# Designing a minibinder against a plasmid stabilization protein

An arginine projects from a helix of the target, a plasmid stabilization protein from Actinomycetota. Two helices and a loop of our 77-residue minibinder gather around it.

Target sequence: MPERITSYHVEFTSKARKQLKKFDRFDARIIVTWIQKNLEGCEDPRALGKGLTSNRSGEWRYRVGSYRILAYIHDQKVTIEVFAIGHRKDIYDA

Starting binder: SREELIAALKKLYEQMKAAAKAGSKEAAEEVFEDMLDVFEDQEDDNDELLNRMANRILSMIMKFLKRHDALEKAANQ

In silico complex, binder last:
């Protein structure tokens, strides 16, 4: 299909959405604003952040200030699936 | 209840459509904040209908805000 533009869209798991509610509204807005500016509609979801290694193969991590965003990148569906959001002390990062 | 969550999400979907038509960043941000309460009430994290509805509205919000930011930057040149 000639209209196959690689433009990713972001989805959130229910658990990630609940984690957003646990932040105050100011922080939740900062995180979502960063996602909409950097991930929604992007052509390369791996241009920012870092791939996780070893037992977390396929997972990608983004940094937004003191917060971390964990996602699966599904290239076939052109989707970034955010599955966890939290403070760096609460997120299990390598 | 699940039926109430579905009704709330349908209402938020229409509010987001109206916010996008009006070009109102503030209305779109209000929809996002109202959705936070809906997220907490979802008991079954694997409910595919609720997940699809919530993600569709969030996608509409993010796409609108990205376009709105681009338009603001062009207007401020």
């Amino acid at each position: 299909m000639p209209e196959r533009i690689t433009s990713y869209h972001v989805e959130f798991t229910s658990k990630a959405r609940k984690q957003l509610k646990k932040f105050d509204r100011f922080d939740a807005r900062i995180i979502v604003t960063w996602i909409q500016k950097n991930l929604e509609g992007c052509e390369d979801p791996r241009a920012l952040g870092k791939g996780l290694t070893s037992n977390r193969s396929g997972e990608w991590r983004y940094r937004v200030g003191s917060y971390r965003i964990l996602a699966y990148i599904h290239d076939q569906k052109v989707t970034i699936e955010v599955f966890a959001i939290g403070h760096r002390k609460d997120i299990y990062d390598a | 209840s699940r039926e109430e969550l579905i009704a709330a999400l349908k209402k938020l979907y229409e509010q987001m459509k109206a916010a996008a038509k009006a070009g109102s960043k503030e209305a779109a941000e209000e929809v996002f904040e109202d959705m936070l309460d809906v997220f907490e009430d979802q008991e079954d994290d694997n409910d595919e209908l609720l997940n699809r509805m919530a993600n569709r509205i969030l996608s509409m919000i993010m796409k609108f805000l990205k376009r709105h930011d681009a338009l603001e930057k062009a207007a401020n040149q």

However plausible they look, all structures and binding effects here are computed, not measured. Each design mutates the best design so far and is compared with it. Mutations are dropped unless we say they are kept.

## Design 1: M62H

How would you rate M62H as a change to binding?

Result: Very harmful, the prediction says. Binder M62, on helix 3, rests against target V10, F12, Q36 and E40. With histidine, the binder cannot be placed reliably. A polar ring probably suits this partly greasy patch poorly.

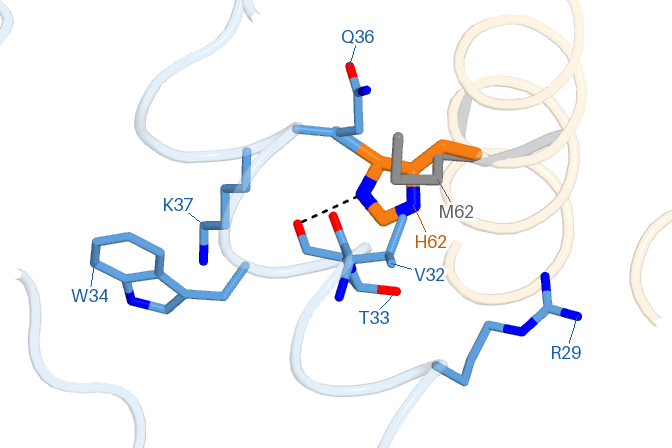
M62H, with the old binder overlaid on the new pose, shows the old side chain in gray, the new in orange, and target residues including V32, W34 and Q36 in blue. Each close-up shows one of several predicted models, with close polar atoms joined by dashes; the description keeps to bonds found in a majority of the models.

## Design 2: K63A

Is K63A harmful or helpful?

Result: Neither, as modelled. The binder loses its contact from position 63 to target E40, plus a backbone hydrogen bond from its K66 to target Q36. Both seem dispensable.

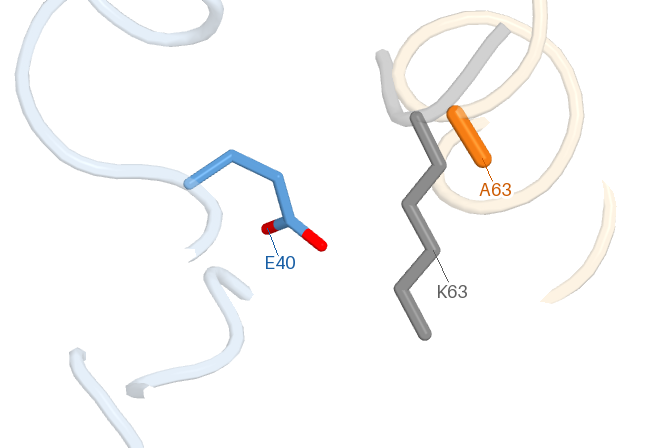
K63A beside target E40.

## Design 3: L36T

Could L36T cost the binder some grip?

Result: Yes, the predicted grip loosens. Binder L36, on helix 2, lies against target L20 and K21. The threonine variant has no trustworthy pose, but a shorter, more polar side chain plausibly covers that surface less well.

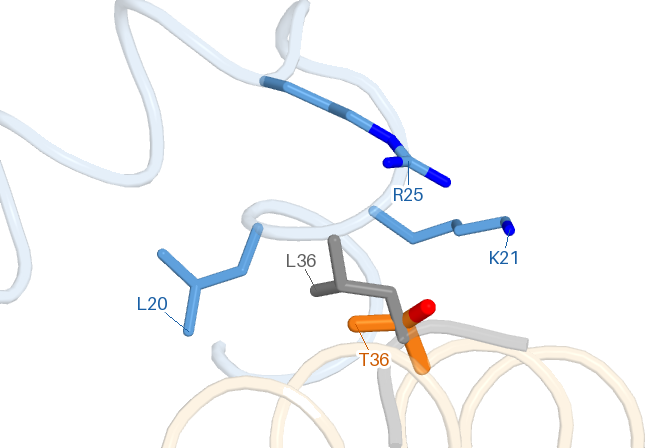
L36T with target L20, K21 and R25.

## Design 4: E33F

May I ask whether E33F is bad news for binding?

Result: No, the prediction is very good news, and we keep it. Binder E33, on helix 2, forms a salt bridge with target R25. Phenylalanine instead lies against target R25 and A28, while binder E30 takes over the bridge. The ring may gain by covering the arginine's flat face and carbon stem. Around target R17, binder M35 and L36 make contact as F39 and Q42 let go.

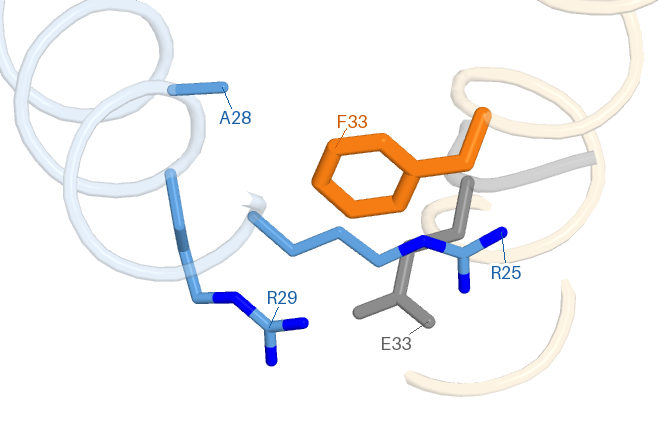
E33F with target R25, A28 and R29.

## Design 5: K66H

How does the K66H variant bind compared with the best design so far?

Result: About as tightly, by computation. Binder K66, on helix 3, hydrogen-bonds to the backbone of target K37. Histidine bonds to the backbone of target Q36 and E40 instead, apparently an even trade.

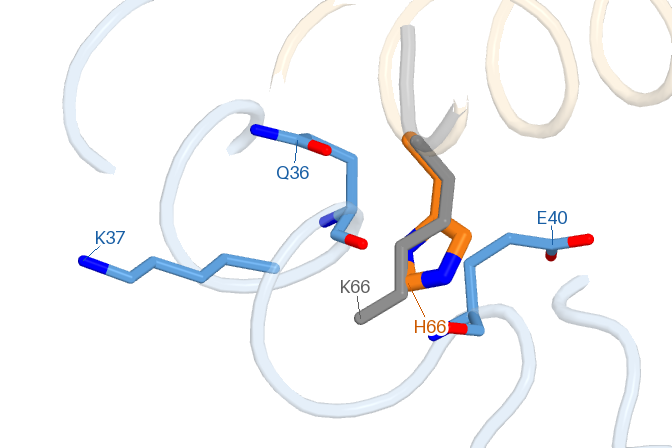
K66H with target Q36, K37 and E40.

## Design 6: N55M

What rating would you give N55M?

Result: Strongly harmful to predicted binding. Binder N55, on helix 3, touches target E11 and hydrogen-bonds to the backbone of target F12. Methionine keeps the touch but loses the bond, suggesting that this strand needs a polar partner.

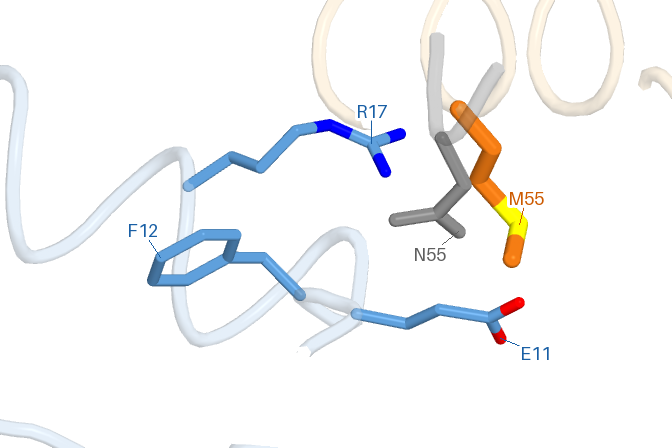
N55M with target E11, F12 and R17.

## Design 7: F33Q

Does F33Q help or harm?

Result: It harms modelled binding greatly. Glutamine still reaches target R25 but leaves A28, and binder E30 loses its salt bridge. Binder M35 and L36 also part from target R17. A flexible amide seems a poor substitute for the ring.

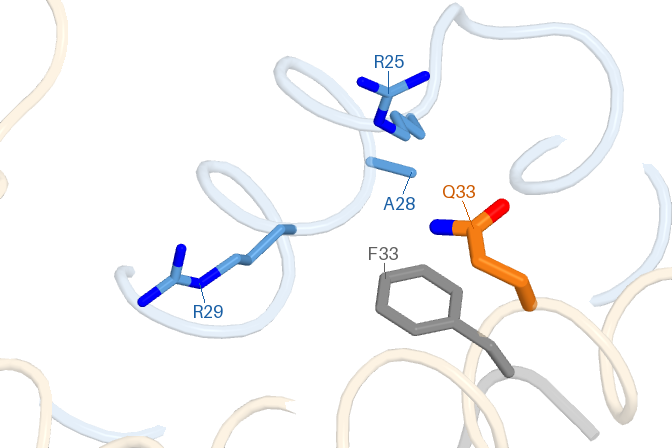
F33Q with target R25, A28 and R29.

## Design 8: F33S

Could F33S loosen the binder's hold?

Result: Yes, the computed hold weakens sharply. Serine hydrogen-bonds to target R25, but the ring's packing disappears, along with the same supporting contacts from binder E30, M35 and L36. The new bond apparently cannot repay the lost surface.

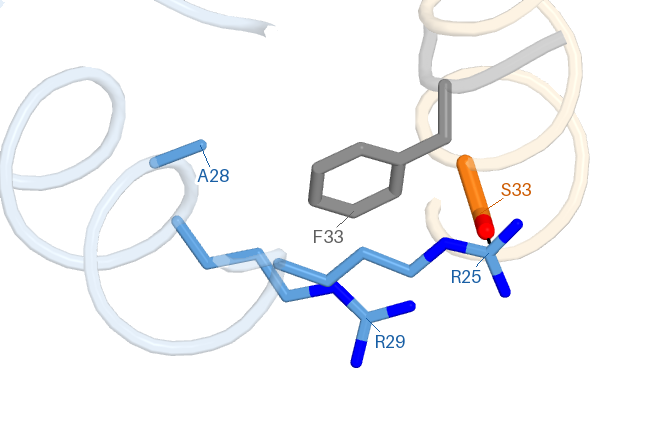
F33S with target R25, A28 and R29.

## Design 9: K66Y

Would you call K66Y bad news?

Result: Yes, binding is predicted to suffer. The binder's hydrogen bond to the backbone of target K37 vanishes, and tyrosine only grazes target Q36. It may be too bulky to reach the backbone as lysine and histidine do.

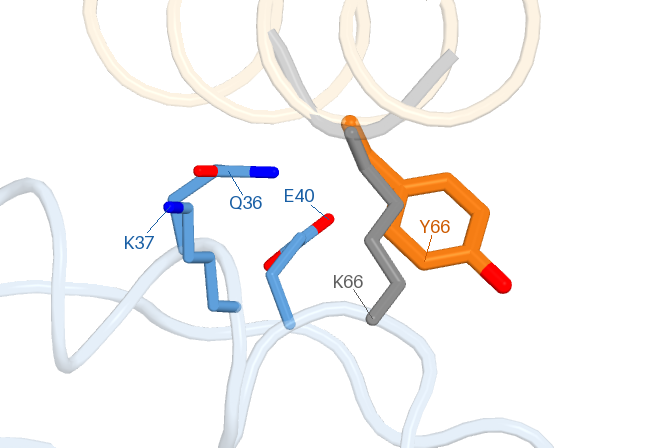
K66Y with target Q36, K37 and E40.

## Design 10: F32S

How does F32S compare with the best design so far?

Result: It is expected to bind far more weakly. Binder F32, on helix 2, covers target L20 and V32. Serine leaves the pose uncertain, so we can only infer that this patch needs a hydrophobic partner.

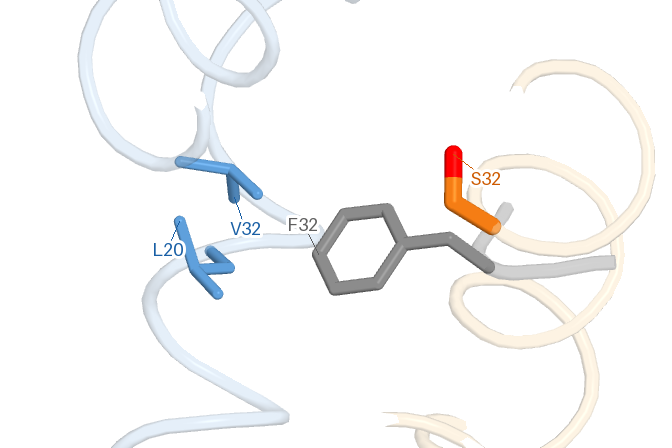
F32S with target L20 and V32.

## Design 11: N51F

How should we rate N51F?

Result: Severely harmful, as computed. Binder N51, on helix 3, hydrogen-bonds to target R17. Phenylalanine gives that up and merely brushes target E11, F12 and T13, while binder M35 and A54 also lose the arginine. The ring seems to disturb a polar anchor and offer little in return.

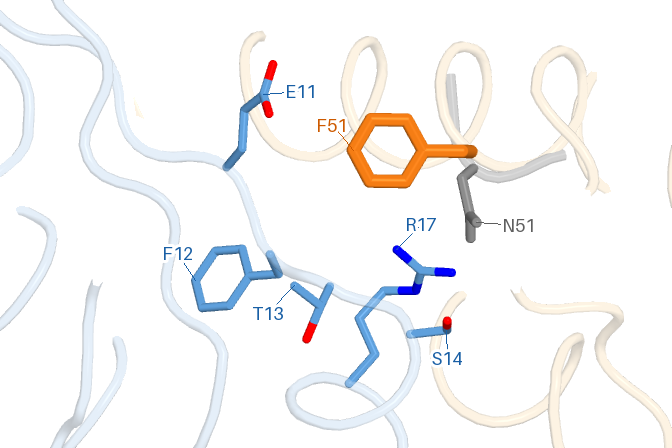
N51F with target E11, F12, T13 and R17.

## Design 12: L65Q

Is L65Q helpful or harmful?

Result: Neither, according to the prediction. On binder helix 3, glutamine leans on target Q36 as leucine does, though a backbone hydrogen bond is lost. This contact apparently need not be hydrophobic.

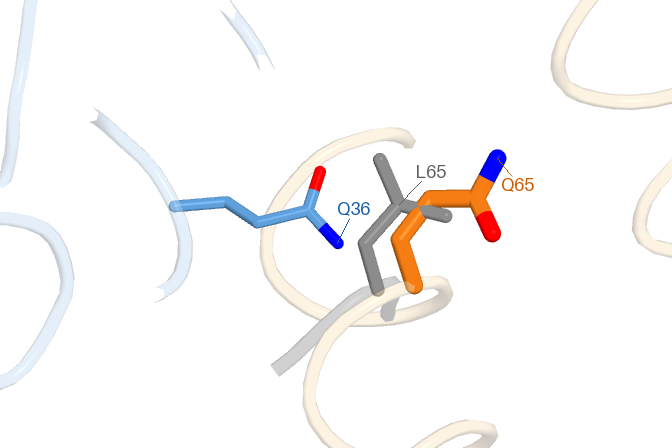
L65Q beside target Q36.

## Design 13: E40A and N51Q

Could E40A and N51Q together cost some grip?

Result: Yes, the modelled grip slackens. Binder position 40, on helix 2, hardly meets target K21 either way, while Q51 loses asparagine's hydrogen bond to target R17. Glutamine's extra length is the likelier culprit, but the pair does not separate the effects.

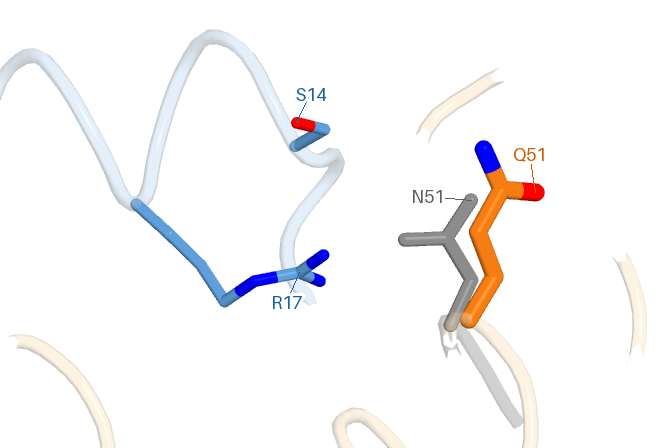
N51Q with target S14 and R17.

## Design 14: M62L

Is M62L bad news for binding, do you think?

Result: No, it is predicted good news, and it joins E33F in the best design so far. Like methionine, binder L62 contacts target I35, Q36 and E40, but it trades target F12 for V10. A branched, less flexible hydrophobe may fit more snugly.

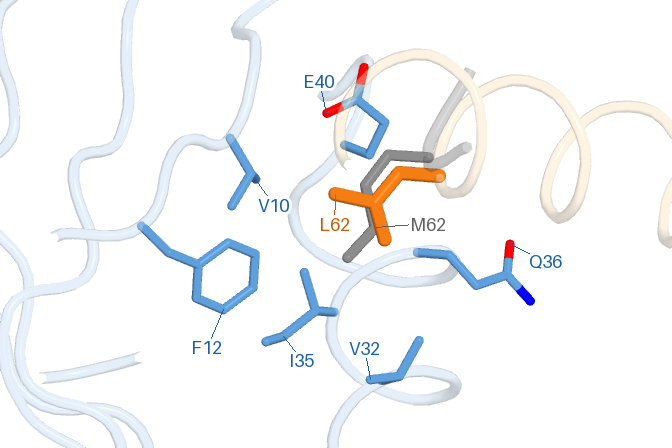
M62L with target V10, F12, I35, Q36 and E40.

## Design 15: F32L and F39S

How does a variant with F32L and F39S bind relative to the best design so far?

Result: More tightly, as modelled, and we keep both. On binder helix 2, L32 retains target V32 but leaves L20. Binder S39 hydrogen-bonds to target R17, which phenylalanine only skims. Binder Q42 also bonds to that arginine, and binder D37 gains a salt bridge to target K21, although binder F33 leaves target A28. The polar contacts may explain the gain, but neither mutation can be credited alone.

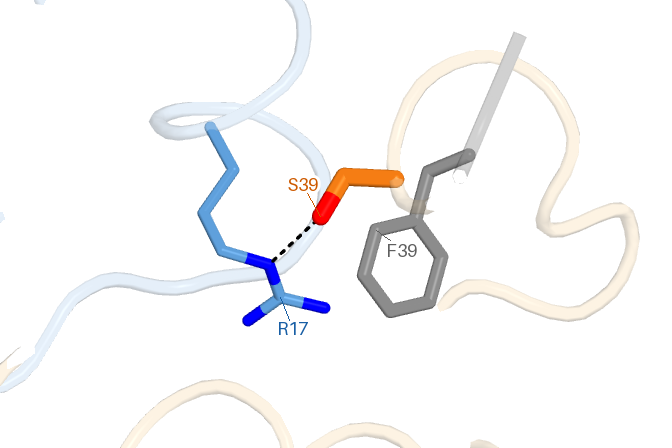
F39S beside target R17.

## Design 16: L36Y

How would you rate L36Y?

Result: Very damaging to predicted binding. Binder L36 now touches target R17, L20 and K21. Tyrosine loses the arginine, as does binder M35, and binder L62 parts from target I35. Taken with threonine, this suggests a space sized for leucine.

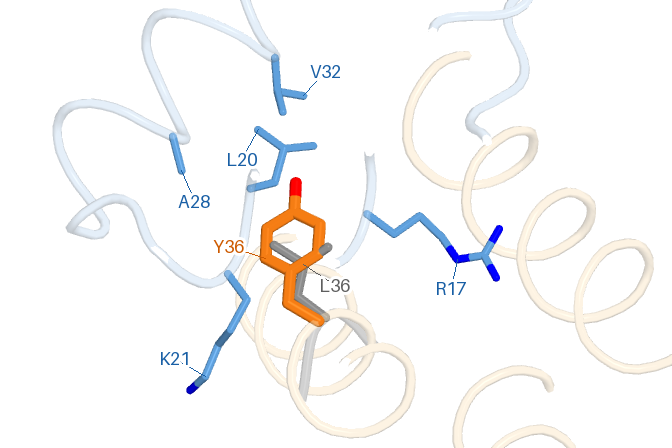
L36Y with target R17, L20 and K21.

## Design 17: K66Y and D69S

Do K66Y and D69S together help or harm?

Result: They harm computed binding. Tyrosine forfeits binder K66's hydrogen bonds to target Q36 and K37, while nearby binder position 69 makes little contact before or after. This echoes K66Y alone, though the share of D69S is unknown.

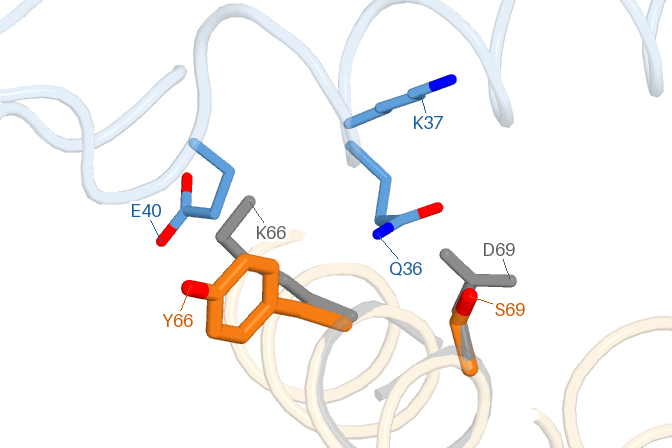
K66Y and D69S with target Q36, K37 and E40.

## What does this target want?

The best design overall carries F32L, E33F, F39S and M62L. It is predicted to bind far better than the start, with a confidently modelled interface.

Final binder: SREELIAALKKLYEQMKAAAKAGSKEAAEEVLFDMLDVSEDQEDDNDELLNRMANRILSMILKFLKRHDALEKAANQ

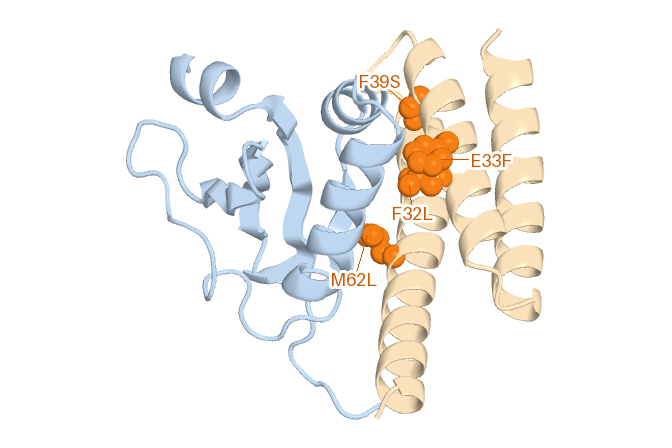
The final complex shows the target in pale blue and the binder in pale orange, with side chains that differ from the start as orange spheres.

The predictions favor hydrophobic side chains at selected binder positions: an aromatic ring at 33 against target R25, leucine at 36 against target L20 and K21, leucine at 62 by target V10 and I35, and a nonpolar residue at 32 over target V32.

They also favor well-placed polar groups. Binder N51, S39 and Q42 bond to target R17, though serine's benefit is seen only alongside F32L. Binder N55 and lysine or histidine at 66 bond to the target's backbone, while binder E30 and D37 pair with target R25 and K21.

Binder positions 63 and 65 tolerate the changes tried. The predictions advise against polar residues at 32, 33, 36 or 62, tyrosine at 36 or 66, and replacements that break the hydrogen bonds of the asparagines at 51 and 55.